A nanobody against 2-iminobutanoate/2-iminopropanoate deaminase, mutation by mutation

The target is 2-iminobutanoate/2-iminopropanoate deaminase, and the binder is a nanobody; residues are numbered sequentially along each chain shown.

Target: MQPLIHARDIQGTPHPGHYSHYALSSGLMFISGLLPVTPAGEMRNTASFAEQTSQVLANLEACLQQEGLNKHHLVMVRVYLADVGLWAEFNRLYAQWLGEWKPARAIMPVPELHYGVLLEVEATAATGR

Starting nanobody: QVQLQESGGGLVQAGGSLRLSCAVSGSISSFIMLGWYRQAPGKQREFVASIFYDGGILYRDSVKGRFTISRDNAKNTVYLQMNSLKPEDTAVYYCNAGELSKSNKRKRKEYWGQGTQVTVSS

Folding the sequences together gives this model.
């Protein structure tokens, strides 16, 4: 019997927790909350907001690319910000990254994020499979 | 004013072991991250290992299984146990610490040690 759910990690990117980077089921890709961790395994929690955002969005794109998908497969993007004052800068960086595609989105300011990061992003994509 | 001082470097043959220590002049329990970086001659400084205030640990893939980062909060010391050393591990090793800026929620502070040389001969 084939599994109904396939849980996978980004090749070469470590994480410390009890979770997979993403899971595939029912034609959807569910991407766990992404942090600004580099492919070398470095947590960029002390970097600038722009650098943290760039790394998180690169990690999101890496998840998609590993499954043969791209940004146009994104259905929903949920963004957690450590400070509401980061909203405008995030919005600009996100729009530049996505271009004309506008998936569903929620941005939620939160009191604190794990490791003291400035943002975390989770997403859902459609695989067409 | 936070100061970090590495020790424990030296010359060792391939396959050998070294343990690096990083003495911190303040309480290490206040940092969100403590870590080790290294820089070989002519190369960019690279991440080796980090330990977070909640006990989470990350390693560079090339050292995973060979190196172990740990901390002793009572001694304000961070360690890097390096086993099965290879010539490509030769570098100056730097201790690193990060904390949240209390005056600006959008900023972080980083501190670096002076470095300790590790040389692995073939």
């Amino acid at each position: 019997m084939q599994p109904l759910i396939h849980a996978r990690d980004i090749q070469g990117t470590p994480h410390p927790g009890h979770y997979s980077h993403y899971a595939l089921s029912s034609g959807l890709m569910f991407i766990s909350g992404l942090l600004p961790v580099t492919p070398a395994g470095e947590m960029r929690n002390t970097a600038s907001f722009a650098e943290q955002t760039s790394q998180v969005l690169a990690n999101l794109e890496a998840c998609l690319q590993q499954e043969g998908l791209n940004k146009h497969h994104l259905v929903m993007v949920r963004v957690y910000l450590a400070d509401v004052g980061l909203w405008a800068e995030f919005n600009r960086l996100y729009a530049q990254w996505l271009g004309e595609w506008k998936p569903a989105r929620a941005i939620m300011p939160v009191p604190e994020l794990h490791y003291g990061v400035l943002l975390e992003v989770e997403a859902t994509a459609a695989t067409g499979r | 004013q936070v100061q970090l001082q590495e020790s424990g470097g030296g010359l060792v043959q391939a396959g050998g072991s070294l343990r690096l220590s990083c003495a911190v002049s303040g309480s290490i329990s206040s940092f969100i991250m403590l870590g080790w970086y290294r820089q070989a001659p002519g190369k960019q400084r690279e991440f080796v290992a980090s330990i977070f205030y909640d006990g989470g640990i990350l390693y560079r893939d090339s050292v995973k299984g060979r190196f172990t980062i740990s901390r002793d909060n009572a001694k304000n010391t961070v360690y890097l146990q390096m086993n099965s050393l290879k010539p490509e591990d030769t570098a100056v090793y730097y201790c690193n610490a990060g904390e949240l800026s209390k005056s600006n929620k959008r900023k972080r502070k980083e501190y670096w040690g002076q470095g300790t040389q590790v040389t692995v001969s073939s």

The structures and the binding outcomes described here all come from computation; none was measured at the bench.

The first mutant carried E99W and E110D, both in CDR3. For the nanobody in complex with the target, this pair was predicted to be an affinity-enhancing change, and it became the current lead. E99 had made no steady contact, whereas W99 lightly touched the target's T46. At position 110 the hydrogen bond to T46 survived the shortening from glutamate to aspartate, though the packing against T46 was lost. Nearby, the binder's I32 gained packing on the target's Y115, and L100 on T46 and G116. A plausible reason is the extra nonpolar contact, but the two mutations were not separated.

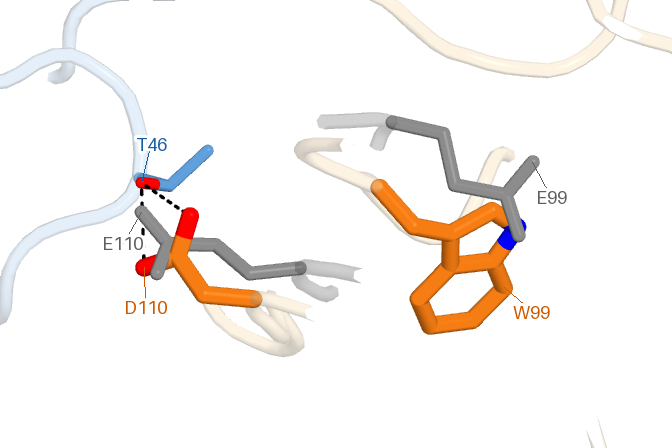
Close-up of E110D and E99W, with the old side chains in gray, the new ones in orange and the target's T46 in blue. Each close-up shows one of several predicted models, with close polar atoms joined by dashes; the text goes by what most predictions agree on, which may be fewer bonds.

Next came Y53R and G56A, both in CDR2. Per the model, binding moved upward relative to the current lead, and the pair was carried forward. Neither Y53 nor R53 held a steady contact. G56 had none either, while A56 made slight contact with the target's H114 and Y115. The binder's L58 now packed on M43 and D110 on T46, while L100 let go of T46. Alanine's methyl group adds a little nonpolar surface beside Y115, which may have helped, but changes this small don't clearly explain the result.

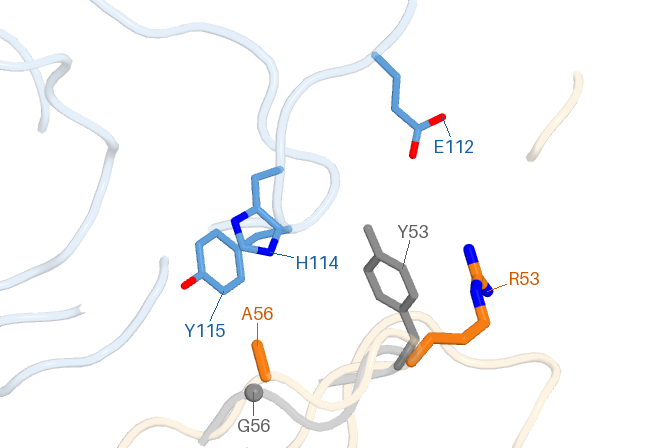
Close-up of G56A and Y53R, with the target's E112, H114 and Y115.

The following mutant changed four CDR1 residues: S29H, S30R, M33Q and L34M. Against the target it was predicted to perform better than the current lead, and it took over that role. Positions 29, 30 and 34 had no steady contact before or after. Position 33 did change: M33 had only grazed the target's N45, and Q33 formed a hydrogen bond with it. In CDR3, the binder's R106 gained a salt bridge with the target's E89 but gave up a hydrogen bond to the backbone of G85, and K105 lost its packing on A82. The likeliest contributor is the swap at 33, since glutamine can hydrogen-bond to asparagine through its side chain and methionine is poorly suited to that.

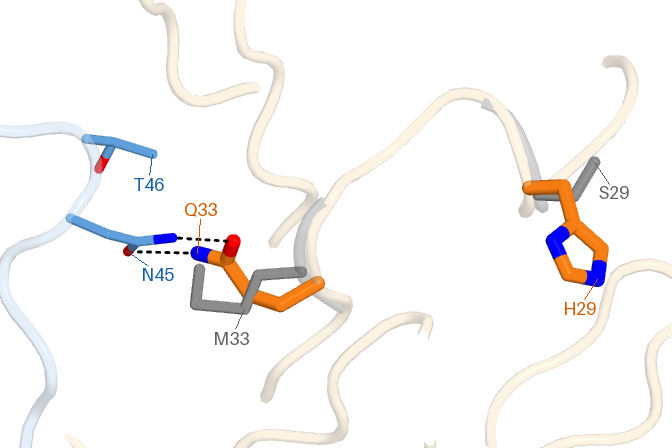
Close-up of M33Q and S29H, with the target's N45 and T46.

L58Q in CDR2 was then paired with R108M in CDR3. The model suggested that the two together left affinity for the target far lower than before, so the lead stayed as it was. L58 had packed on the target's M43. R108 had done more, hydrogen-bonding to the backbone of N45 and G116 and packing on T46 and L118. With both replaced, the model settled on no reliable placement, so no new contacts can be read. Methionine has neither arginine's charge nor its hydrogen-bonding groups, a probable reason for the drop, although L58Q may share the blame.

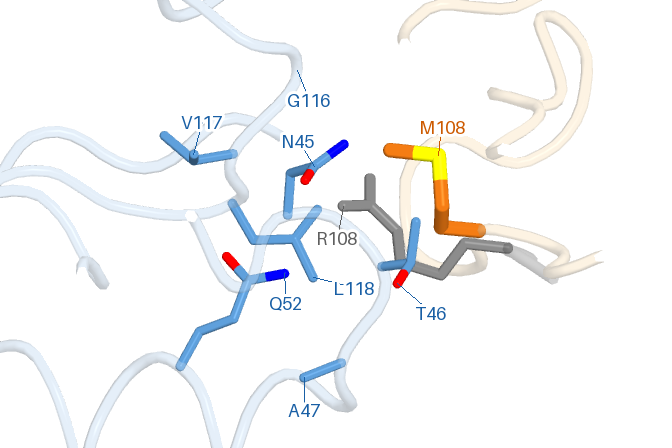
Close-up of R108M, with the target's N45, T46, A47, Q52, G116, V117 and L118.

Y59Q in CDR2 and R106K in CDR3 were tried together. This pair was predicted to weaken binding to the target, and it was set aside. Residue 59 brushed the target's A40 with either side chain. K106 still packed on L86 but no longer formed the salt bridge that R106 had made with E89. New packing by the binder's L58 on G41, L100 on T46 and K105 on A82 did not make up the difference. Lysine keeps the positive charge, so the lost salt bridge probably reflects its different size and shape.

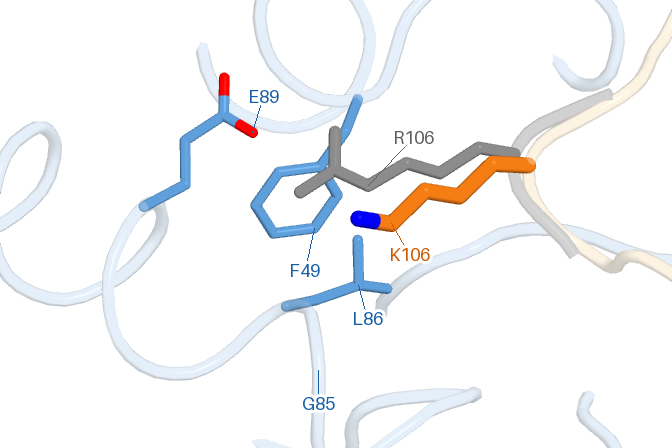
Close-up of R106K, with the target's F49, G85, L86 and E89.

Two CDR2 mutations followed, L58F and Y59R. For the nanobody in complex with the target, they were predicted to be an affinity-neutral change, and the lead was not replaced. F58 kept the packing on the target's M43 and added Y115, and R59 touched G41 as well as A40. The binder's F52 also reached N45, and K105 packed on A82. A larger nonpolar side chain evidently fits at 58 in the model, but the added contacts brought no predicted gain.

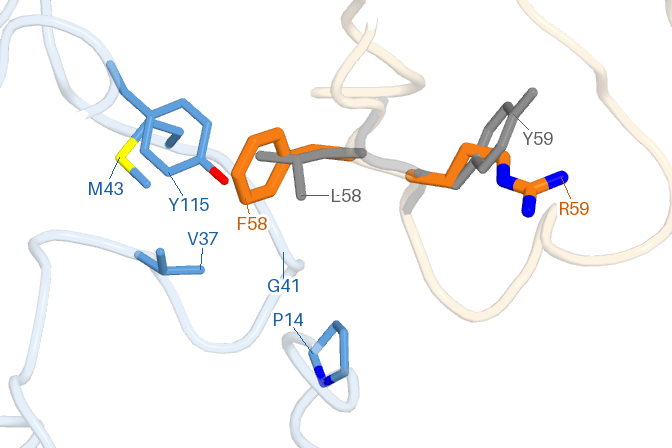
Close-up of L58F and Y59R, with the target's P14, V37, G41, M43 and Y115.

The next mutant joined F52I in CDR2 to R108M in CDR3. Per the model, binding moved sharply downward relative to the current lead, which was retained. F52 had packed on the target's M43 and Y115, and R108 had its two backbone hydrogen bonds and its packing on T46 and L118. Once again the predicted complex had no dependable arrangement. Isoleucine is nonpolar but lacks an aromatic ring, and methionine lacks arginine's polar groups; either loss could matter, and this mutant can't tell them apart.

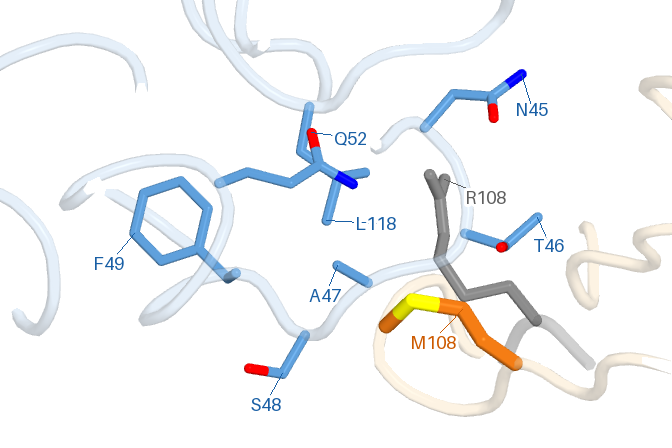
Close-up of R108M, with the target's N45, T46, A47, S48, F49, Q52 and L118.

I32V in CDR1 and R106Y in CDR3 came next. Against the target, this mutant was predicted to perform worse than the current lead, so it was dropped. I32 had packed on the target's Y115, and the smaller V32 only skimmed Y115 and N45. Y106 hydrogen-bonded to D83 and packed on D83 and L86, but the salt bridge with E89 was gone. Tyrosine carries no positive charge to offer this acidic patch, which probably counted against it.

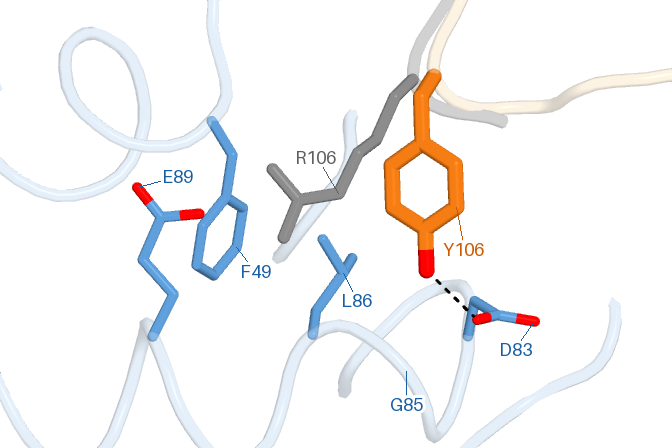
Close-up of R106Y, with the target's F49, D83, G85, L86 and E89.

D54E in CDR2 was combined with L100F in CDR3. The model suggested that the pair left affinity for the target about where it was, and the lead didn't change. E54 kept the hydrogen bond to the target's H114 and added packing on H114 and Y115. F100 packed on G116 just as L100 had. Elsewhere the binder's I32 picked up N45, and L58 picked up H15 and P16. Both swaps preserve the character of the side chain, acidic at 54 and nonpolar at 100, which fits the flat result.

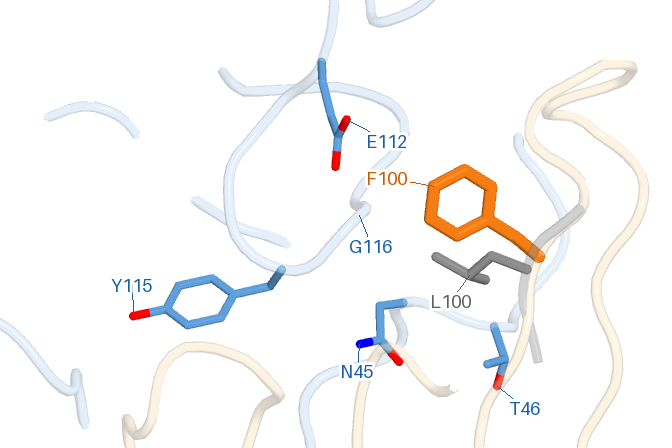
Close-up of L100F, with the target's N45, T46, E112, Y115 and G116.

Q33V in CDR1 and Y59D in CDR2 were then introduced. Together they were predicted to weaken binding to the target, and the lead was kept. V33 merely grazed N45, where Q33 had formed a hydrogen bond. Residue 59 still made only light contact with A40. The binder's R106 traded its salt bridge with E89 for one with D83, K105 gained packing on A82, and D110 lost its packing on T46. Valine's side chain can't hydrogen-bond, which probably explains part of the loss.

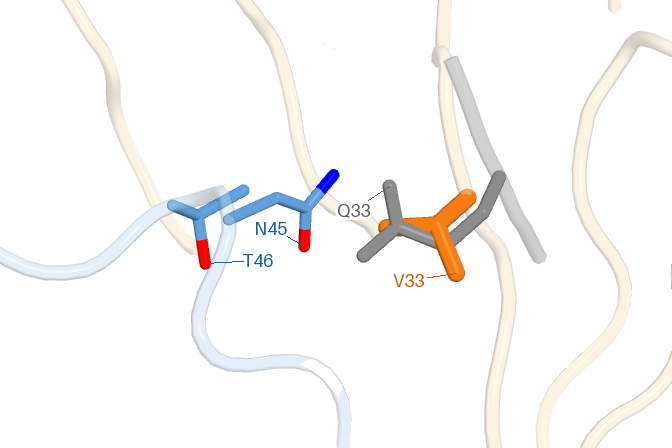
Close-up of Q33V, with the target's N45 and T46.

The next pair was I32F in CDR1 and L100P in CDR3. For the nanobody in complex with the target, this was predicted to be a strongly affinity-reducing change, and it was rejected. F32 packed on the target's G116 instead of Y115, and P100 lost the steady contact that L100 had made with G116. The binder's Q33 also lost its hydrogen bond to N45. Proline restricts the backbone and may have disturbed the CDR3 loop, though I32F could have contributed.

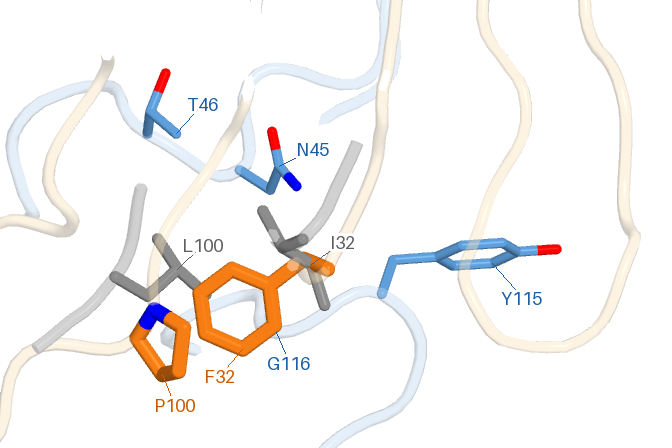
Close-up of I32F and L100P, with the target's N45, T46, Y115 and G116.

Four mutations were combined next: I28T in CDR1, F52L in CDR2, and W99Y and K109Y in CDR3. Per the model, binding moved steeply downward relative to the current lead, which stood. Position 28 made no steady contact either way, Y99 and Y109 touched T46 as lightly as their predecessors, and L52 still packed on M43 and Y115. The binder's R30 and R53 even gained salt bridges with the target's E112, and I32 packed on N45. Against that, Q33 lost its hydrogen bond to N45, K105 its hydrogen bond to the backbone of P111, and R106 its salt bridge with E89. Those polar losses may account for the fall, but no single mutation can be blamed.

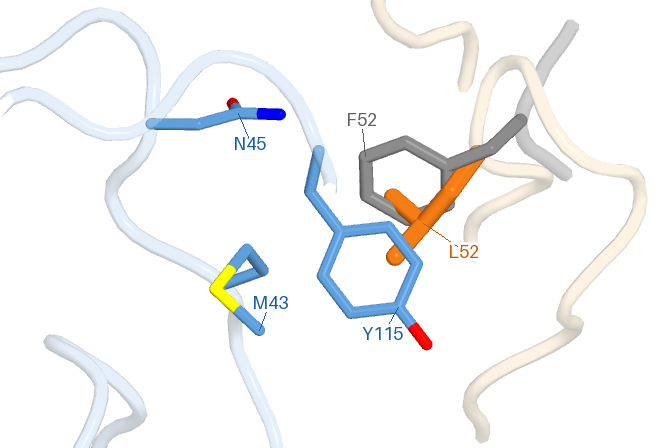
Close-up of F52L, with the target's M43, N45 and Y115.

Another four-mutation variant brought Q33Y in CDR1, L58V in CDR2, and R106P and R108K in CDR3. Against the target, it was predicted to perform far worse than the current lead and was discarded. The lead's contacts at these positions were the hydrogen bond from Q33 to N45, the packing of L58 on M43, the salt bridge from R106 to E89, and R108's mixture of hydrogen bonds and packing. The model found no trustworthy pose for the variant. Proline at 106 removes a positive charge, a likely handicap, but the other three changes are tangled up with it.

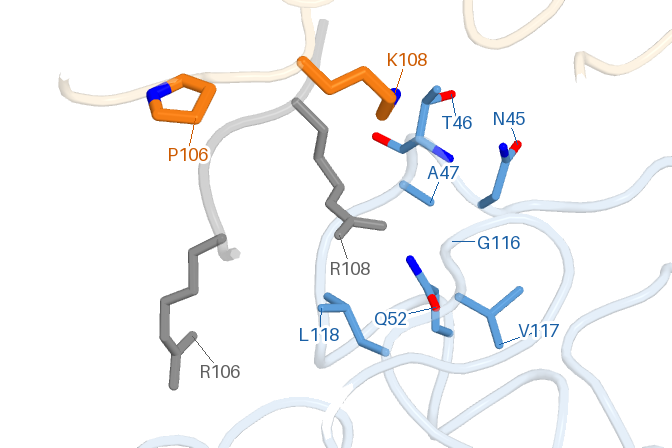
Close-up of R108K and R106P, with the variant laid onto the earlier design's pose and the target's N45, T46, A47, Q52, G116, V117 and L118.

I32T in CDR1 was paired with F52Y in CDR2. The model suggested that these mutations left affinity for the target roughly where it was, so the lead carried on. T32 touched N45 and Y115 only lightly, where I32 had packed on Y115. Y52 kept the packing on Y115, exchanged M43 for N45, and formed a hydrogen bond with N45. Tyrosine retains the aromatic ring and adds a hydroxyl, which may have offset the weaker contact at 32.

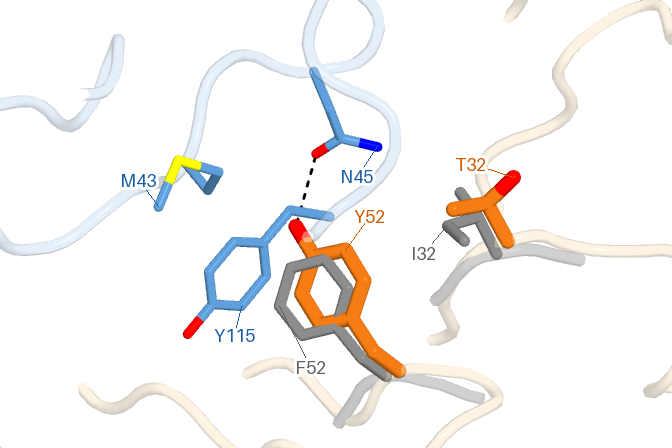
Close-up of F52Y and I32T, with the target's M43, N45 and Y115.

Y59H in CDR2 then appeared alongside R106I, R108N and D110F in CDR3. The combination was predicted to weaken binding to the target greatly, and it went no further. In the lead, residue 59 only brushed A40, but R106 bridged to E89, R108 held the backbone of N45 and G116, and D110 hydrogen-bonded to T46. The variant had no well-defined predicted placement. It gave up two positive charges and one negative charge, a plausible cause, though the shares can't be divided.

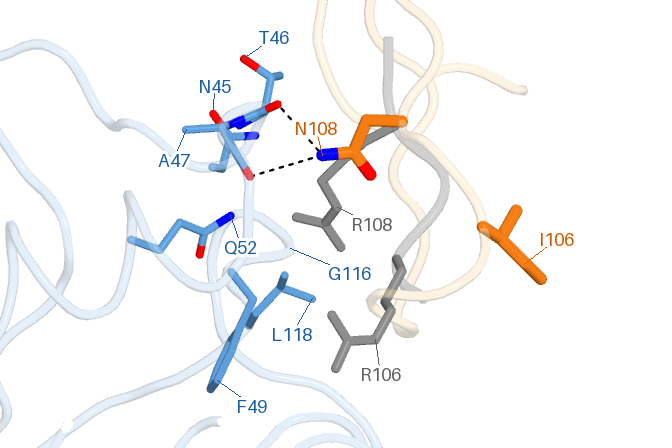
Close-up of R108N and R106I, with the target's N45, T46, A47, F49, Q52, G116 and L118.

F52L in CDR2 and K109Y in CDR3 were tested as a pair. For the nanobody in complex with the target, they were predicted to be a severely affinity-reducing change, and the lead was left alone. L52 still packed on M43 and Y115, and Y109 still only touched T46. The binder's I32 gained packing on N45 and T46, and R53 gained a salt bridge with E112. Yet Q33 lost its hydrogen bond to N45, L100 its packing on G116, and K105 its hydrogen bond to the backbone of A82. Leucine lacks phenylalanine's aromatic ring, which may matter here, but the contacts at 52 itself don't show why.

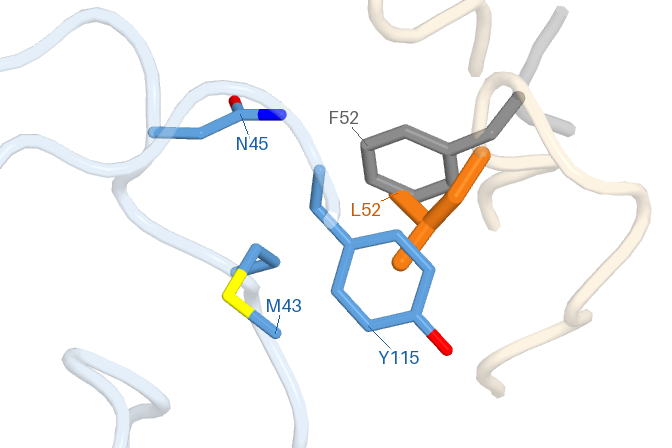
Close-up of F52L, with the target's M43, N45 and Y115.

The next mutant held two CDR2 changes, F52V and A56P. Per the model, binding moved far downward relative to the current lead, which remained in place. V52 packed on Y115 but lost M43, while P56 packed on Y115 as A56 had. The binder's D54 lost its hydrogen bond to H114 and D110 its packing on T46, with only K105's packing on A82 gained. Valine is smaller than phenylalanine and not aromatic, a probable reason for the lost contact, although the proline may have contributed.

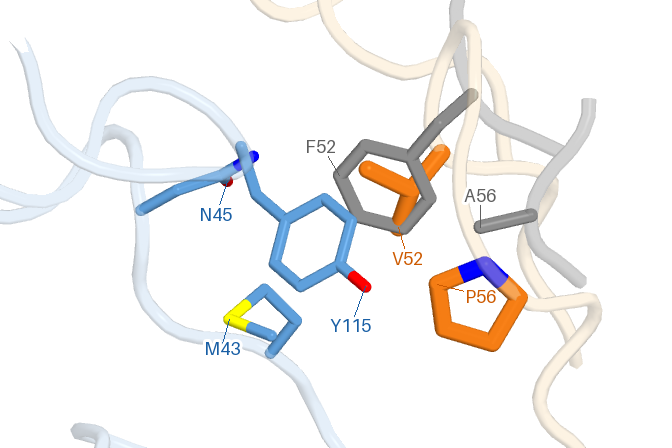
Close-up of F52V and A56P, with the target's M43, N45 and Y115.

The overall best was therefore the mutant that added S29H, S30R, M33Q and L34M to the earlier E99W, E110D, Y53R and G56A. It was predicted to bind far better than the starting nanobody.

Best design: QVQLQESGGGLVQAGGSLRLSCAVSGSIHRFIQMGWYRQAPGKQREFVASIFRDGAILYRDSVKGRFTISRDNAKNTVYLQMNSLKPEDTAVYYCNAGWLSKSNKRKRKDYWGQGTQVTVSS

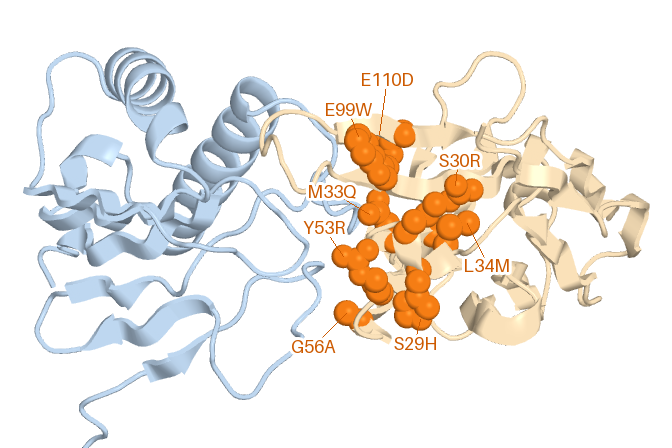
The whole final complex, with the target in pale blue, the binder in pale orange and the side chains that differ from the start as orange spheres.

For this target, the predictions favor a binder that combines an aromatic contact from CDR2 with well-placed charged and polar groups in CDR3. At 52 they favor an aromatic side chain against M43, N45 and Y115: tyrosine was tolerated alongside I32T, while every mutant with isoleucine, leucine or valine fared far worse, always with other changes present. At 108 they favor keeping arginine, which holds the backbone of N45 and G116; methionine, lysine and asparagine all appeared in much poorer mutants, though never alone. Arginine is also favored at 106, facing the acidic D83 and E89, since no replacement held up.

Position 33 suits a side chain that can hydrogen-bond to N45, as glutamine does. Position 54 suits an acid near H114, and 110 an acid near T46. Position 58 accepts leucine or phenylalanine near M43, and 100 accepts either near G116. K105, never varied, is worth keeping for its hydrogen bonds to the backbone of A82 and P111. The predictions advise against nonaromatic residues at 52 and the loss of arginine at 106 or 108. They also urge caution with proline at 56, 100 or 106, where its effect was never isolated.